User: What surface of this Bacillota SCP2 domain-containing protein does the nanobody cover?

Target: MAYSERTQAFVNLYAGIGVLEKYLEIDESARELAKQHNVAIRFLVKDGPDGVVDIKDGACKVYPYDEESKANIVLYFDSCKKFNRLVAGEDVMPIPLKGLFKVLKLMAKPDQWFNVLTGNMADLMRKTEFADEAEKKLSVTLAFYAMTLGAVALGNVDPIAQHAMRATVDGEVALGIRDVAYSTILKSGGKDGKFTAILAKSEKPRAIMEFADIDTAGGVINGTLDAMTAVSTGRLETKGHMLMLDNFNKLAAILPKYLS

Starting nanobody: QVQLQESGGGLVQAGDSLRLSCTTSGSLLGLLSTGWFRQAPGEEREFGASIDFNGDTDYADSVKGRFTISRDNAKNTVYLQMNSLKAEDTAVYYCAAGFLRPEDGGTIEVYWGQGTQVTVSS

The two are predicted to dock like this:
Amino acid sequence: MAYSERTQAFVNLYAGIGVLEKYLEIDESARELAKQHNVAIRFLVKDGPDGVVDIKDGACKVYPYDEESKANIVLYFDSCKKFNRLVAGEDVMPIPLKGLFKVLKLMAKPDQWFNVLTGNMADLMRKTEFADEAEKKLSVTLAFYAMTLGAVALGNVDPIAQHAMRATVDGEVALGIRDVAYSTILKSGGKDGKFTAILAKSEKPRAIMEFADIDTAGGVINGTLDAMTAVSTGRLETKGHMLMLDNFNKLAAILPKYLS
Amino acid sequence: QVQLQESGGGLVQAGDSLRLSCTTSGSLLGLLSTGWFRQAPGEEREFGASIDFNGDTDYADSVKGRFTISRDNAKNTVYLQMNSLKAEDTAVYYCAAGFLRPEDGGTIEVYWGQGTQVTVSS
């Protein structure tokens, strides 16, 4: 399967940046920094995603742009590659169609609040060594939510992932780290369907994948622990509809090349 | 080659109105936005208002409802109508304009005026 800049751009917006929603819910210092600033940034990527990162009162929401959306900054990118370079930390200047002077303030210095917030999140999610157990738990929990969001973004835009989507049935796949974090992937709309990420526990799962603990989740997500080994040793519980589980596993196998 | 000339500053009393003008000379090719900033003594320069190339306006919360930015394209002039002035509006007001330049897929250049003093006495 060839790498796609377009697929990368959707994963970057809706998972890479989208996990800010949970970062602000969980981490008090991140939330307090974000409370000082309200901003709604539309990322308009040619032949790519068109979505809004909306930070208000210490909470973040990321959603597709529609005509009712309001954004006080609009950033245009003439390619998915350019957007992906910006998210990777390269020195890329988007075209600010709205809010030029707000954008210059946001992006002018690495110590500006938005750069600090997103940089701290990115650094935390890339760590392989941790100062303490709390830092490890936060890092793995964010990676777990990014995996959920990334699987959904990938499943909705990648041509091969969409073919697998048509082969599965509608319903909810429940994902979890036992007693730590829970999420849901909803498939709806039959053969013309789509995935939806719900960063909350499923009330009516047709399939379940639950990690026993943080170490298992971290190992499987970062590729140092084989998922089938985790299942066979009881560290990853899998049960329910086999085709739904198989289709999720196909998404999860592709996803690391877009989330690293 | 782009130059910005502000005018209209002065001394007024609280509650008064004042209109600032910013005239741009040179080519407007690539103009994205024109705005007004202000700097009170001992403070950092802060955003006041802006108008984008498509006419969209934006305001800082401290001036919203009292200030109105507008543009006359025939005169290459942007206006800041300041109503219900308060002592805390006392500052040097700077016009700024941002341009998209075509080098290397686009770069942003910002030009500033020299500033005009607005003093609001109570």

Model: It covers a largely hydrophobic stretch of the target, running from the loop containing M93 and P94, through a strand containing I95, P96 and L97, into a helix bearing L100, F101, K102 and L104. Numbering is sequential along each chain, with no antibody scheme. Nothing here is measured in a lab: a model predicts the structures and judges each effect by the interface.

User: What does I108F do in the first round?

Model: Binder I108, in CDR3, rests against target M93 and P96. The substitution is computed to be strongly unfavorable. The model cannot place the variant reliably, perhaps because a rigid ring does not fit the space isoleucine fills. The starting nanobody remains the parent sequence, on which the next round builds.

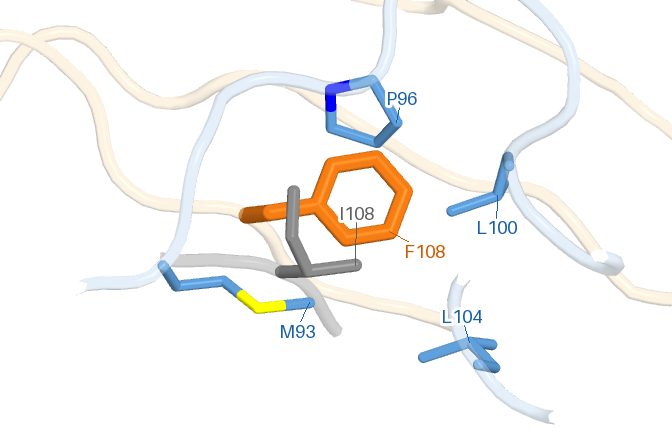
Binder I108F is shown with the old side chain gray, the new one orange, and target M93, P96, L100 and L104 blue. The close-ups each come from a single predicted structure, whose polar contacts are dashed; only those that persist from model to model count as bonds in the text.

User: What about S50I?

Model: Binder S50, in CDR2, lies against target F101. With isoleucine, the nanobody is far less likely to bind, by the model, so serine stays. No dependable arrangement emerges, and the branched side chain may crowd the target's ring.

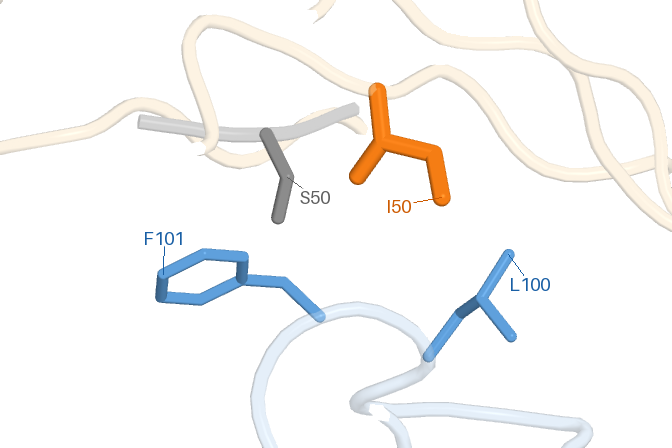
Binder S50I is shown beside target L100 and F101.

User: And L28T?

Model: Binder L28, in CDR1, has no consistent contact with the target. The predicted effect is positive, and T28 enters the parent sequence. Threonine makes no lasting contact either, so the contacts do not explain the gain.

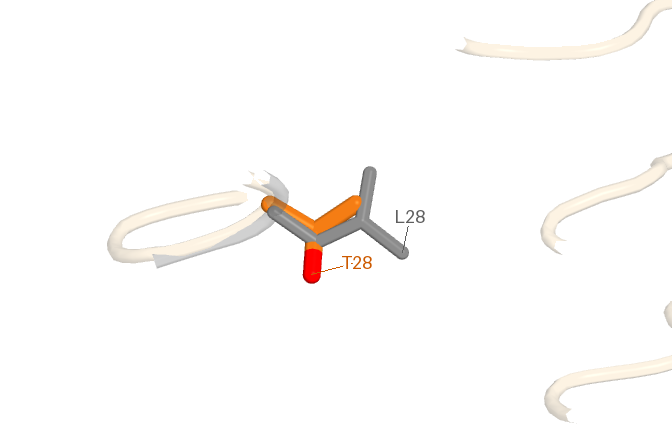
Binder L28T is shown with no target residue near enough to draw.

User: How does A96I fare?

Model: Binder A96, at the base of CDR3, meets target F101. The variant is predicted to bind much more weakly and is dropped. Isoleucine still touches that ring, so its extra bulk may strain an already close fit.

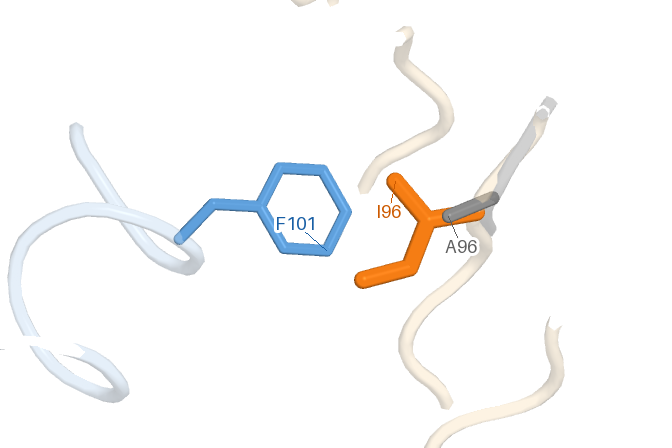
Binder A96I is shown with target F101.

User: What happens with F53Y and A97Y together?

Model: Binder F53, in CDR2, leans on target L97, while binder A97, in CDR3, grazes target F101. The pair is computed to be unfavorable, and neither is kept. Binder Y53 retains its contact, Y97 has no stable one, and binder V110 now reaches target F101. CDR3 may shift, but either substitution could be responsible.

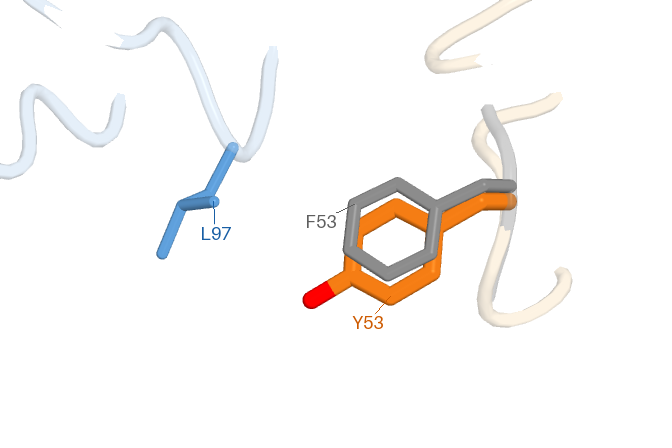
Binder F53Y is shown with target L97.

User: What about L100F in the binder?

Model: This CDR3 leucine contacts target I95. The predicted effect is large and positive, and F100 joins the parent sequence. Its ring spans target M93, P94 and I95. Binder G105 gains a backbone-to-backbone hydrogen bond with target M93, and binder I108 reaches target L100 and L104, although binder F47 loses target F101. The broader side chain probably seats CDR3 better along the target's loop and strand.

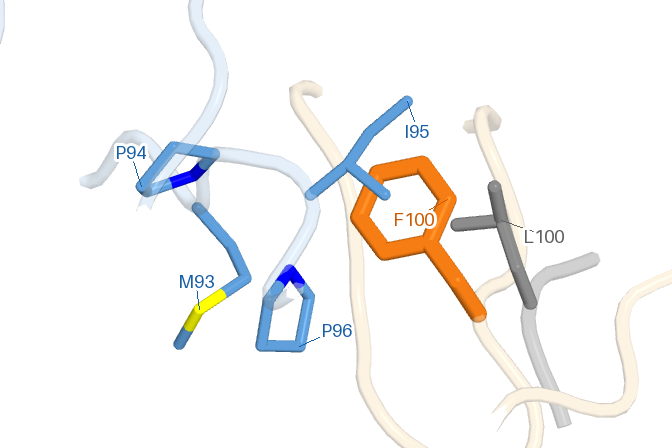
Binder L100F is shown against target M93, P94, I95 and P96.

User: And A96F with G106F?

Model: In CDR3, binder A96 adjoins target F101, and binder G106 brushes target M93. The combination is computed to be very unfavorable and is discarded. The model finds no convincing complex. Crowding at binder position 96 would agree with A96I, but losing the flexible glycine could also matter.

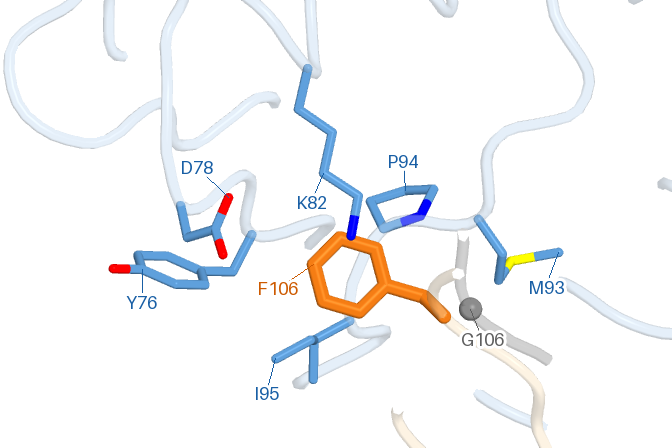
Binder G106F is laid onto the earlier design's pose, near target Y76, D78, K82, M93, P94 and I95.

User: What does T34G do?

Model: Binder T34, in CDR1, only skims target F101. Predicted binding is essentially unchanged, and the parent sequence keeps threonine. Glycine skims the same ring, suggesting that the side chain contributes little.

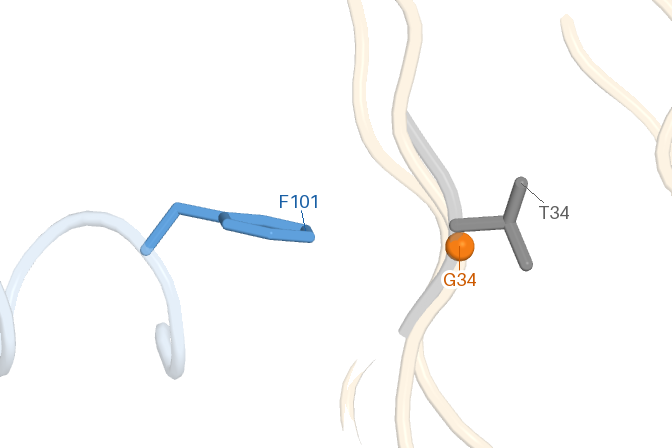
Binder T34G is shown near target F101.

User: How about G98A?

Model: Binder G98, in CDR3, lightly touches target L100 and F101. By the model, alanine makes binding much less likely, so glycine stays. The variant has no reliable placement. There may be no room for a methyl group, or the loop may need backbone angles that favor glycine.

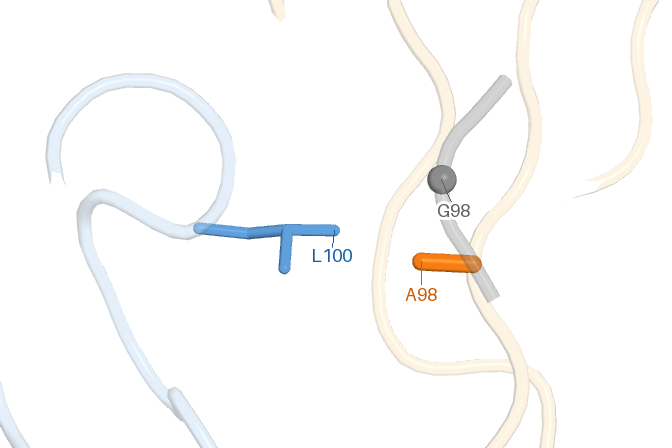
Binder G98A is shown beside target L100.

User: What comes of F100L with T107S?

Model: In CDR3, binder F100 covers target M93, P94 and I95, and binder T107 just reaches target M93. The predicted effect is strongly negative, and the parent sequence stands. Leucine holds only target I95, and serine has no regular partner. Binder G105 loses its hydrogen bond to target M93, while binder L32 and I108 lose target L100. This largely reverses the L100F round, so the missing ring is the likely cause, though T107S is not tested alone.

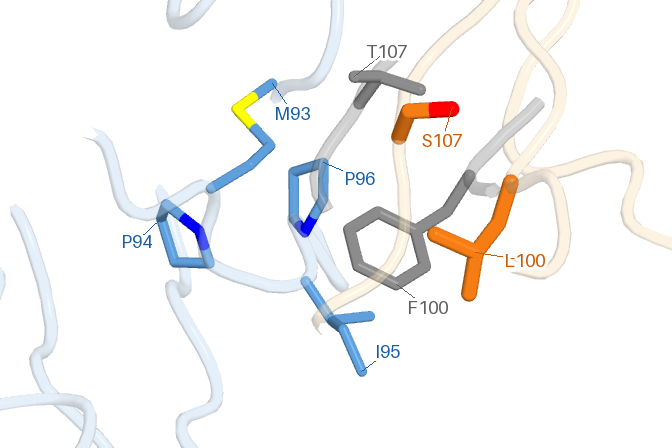
Binder F100L and T107S are shown with target M93, P94, I95 and P96.

User: And D58Q?

Model: Binder D58, in CDR2, forms a salt bridge with target K102. The substitution is computed to be about neutral and is not kept. Glutamine lies against that lysine and hydrogen-bonds to the backbone of target N72, which may offset the lost charge pair.

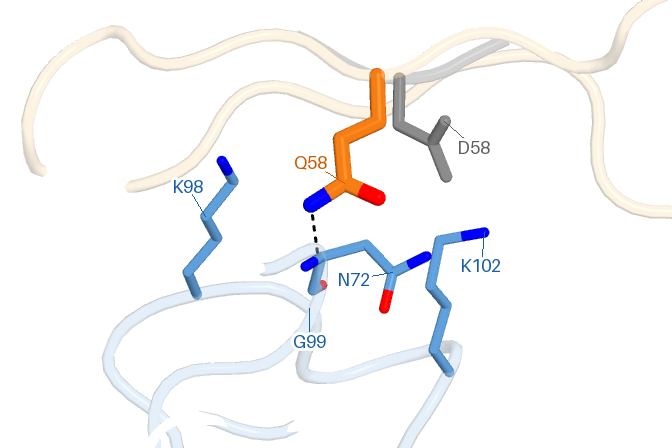
Binder D58Q is shown among target N72, K98, G99 and K102.

User: What does G105H change?

Model: Binder G105, in CDR3, shares a backbone hydrogen bond with target M93. The variant is about as likely to bind, by the model, and glycine remains. Histidine preserves that bond, touches target D91 and hydrogen-bonds to its backbone. These additions bring no clear benefit, and the retained bond needs no side chain.

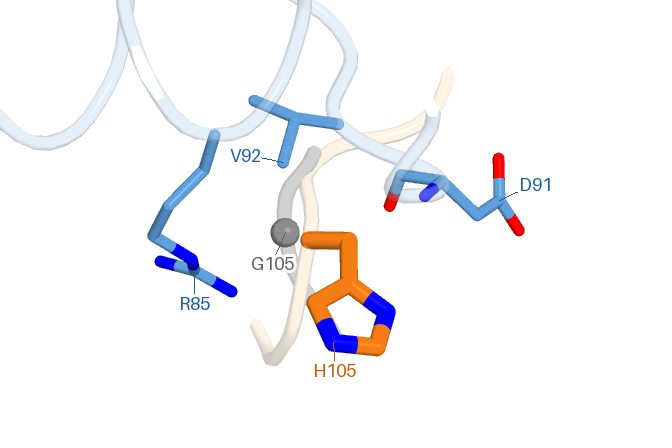
Binder G105H is shown with target R85, D91 and V92.

User: What about S33E with N54Q?

Model: Binder S33, in CDR1, sits against target F101, while binder N54, in CDR2, has no persistent contact. This variant is predicted to bind more tightly, and both substitutions enter the parent sequence. Binder E33 lies along target L100 and F101 and hydrogen-bonds to their backbone, whereas Q54 only grazes target L97. The carboxylate plausibly caps free backbone NH groups at the start of the target helix, but neither substitution is tested alone.

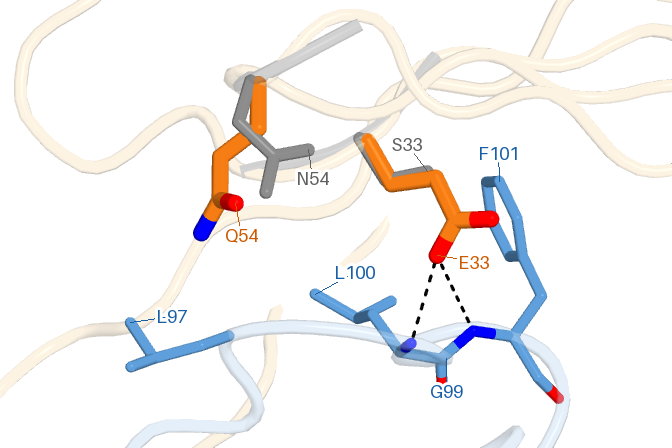
Binder S33E and N54Q are shown with target L97, G99, L100 and F101.

User: And E33S with F100L?

Model: Binder E33 bonds to the backbone of target L100 and F101, and binder F100 now covers target M93 through P96. Binding is predicted to be much weaker, so neither is adopted. Serine touches both helix residues without the hydrogen bonds, and leucine keeps only target I95. Again binder G105 loses its bond to target M93, and binder L32 and I108 lose target L100. Removing the ring could explain much of this, leaving glutamate's share uncertain.

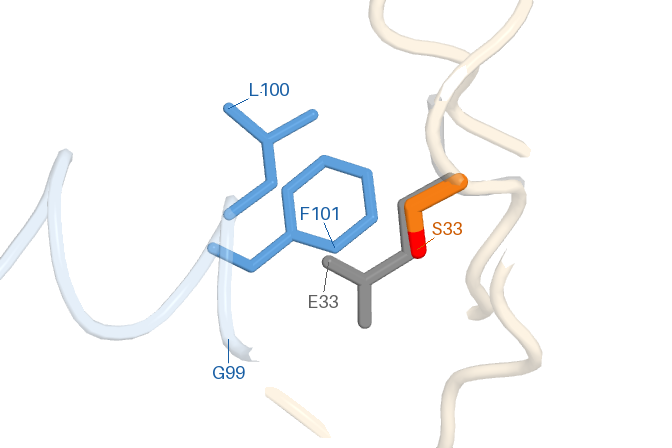
Binder E33S is shown near target G99, L100 and F101.

User: How does F53W fare?

Model: Binder F53 rests on target L97. The predicted effect is negligible, and phenylalanine stays. Tryptophan hydrogen-bonds to that leucine's backbone instead, apparently an even trade for the packing.

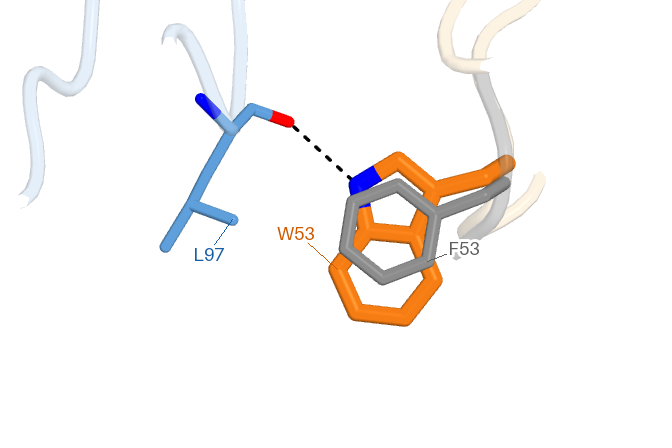
Binder F53W is shown beside target L97.

User: What about L32R?

Model: Binder L32, in CDR1, nestles against target P96 and L100. Arginine is computed to be unfavorable and is not retained. It keeps target L100 but loses the proline, and its charge probably suits this nonpolar patch poorly.

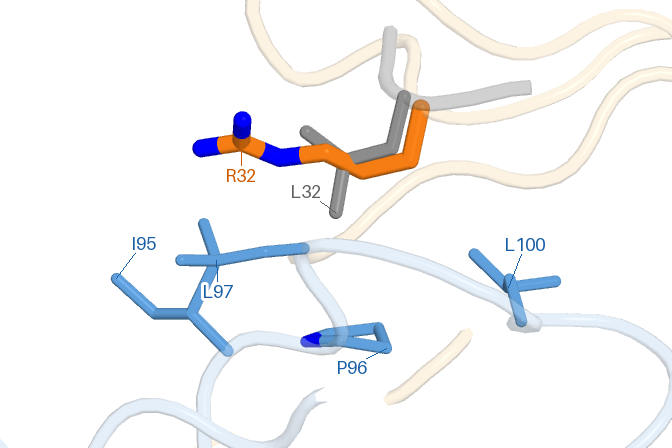
Binder L32R is shown with target I95, P96, L97 and L100.

User: Which design comes out best overall?

Model: The nanobody carrying L28T, S33E, N54Q and L100F does. It is predicted to bind much more tightly than the starting one, with a confidently modelled interface.

Final nanobody: QVQLQESGGGLVQAGDSLRLSCTTSGSTLGLLETGWFRQAPGEEREFGASIDFQGDTDYADSVKGRFTISRDNAKNTVYLQMNSLKAEDTAVYYCAAGFFRPEDGGTIEVYWGQGTQVTVSS

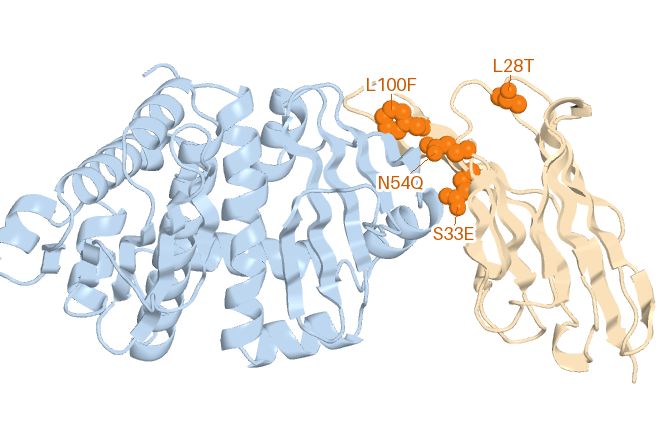
The whole final complex is shown with the target pale blue, the binder pale orange, and side chains that differ from the start as orange spheres.

User: What does this target want from a binder?

Model: The predictions favor hydrophobic side chains matched in size to the surface. The clearest gain comes from phenylalanine at binder position 100, spread over target M93 through P96 and accompanied by a backbone hydrogen bond from binder position 105. Aliphatic binder L32 and I108 cover target P96 and L100, and are preferred to arginine and phenylalanine respectively.

Around target F101, which binder framework residue F37 also contacts, the predictions favor keeping binder S50, A96 and G98 small and avoiding added bulk. They also favor binder E33 at the start of the target helix, at least alongside Q54, and binder T28, for reasons the contacts leave open. Binder positions 34, 53, 58 and 105 tolerate glycine, tryptophan, glutamine and histidine respectively, but new hydrogen bonds at the last three bring no predicted gain in binding.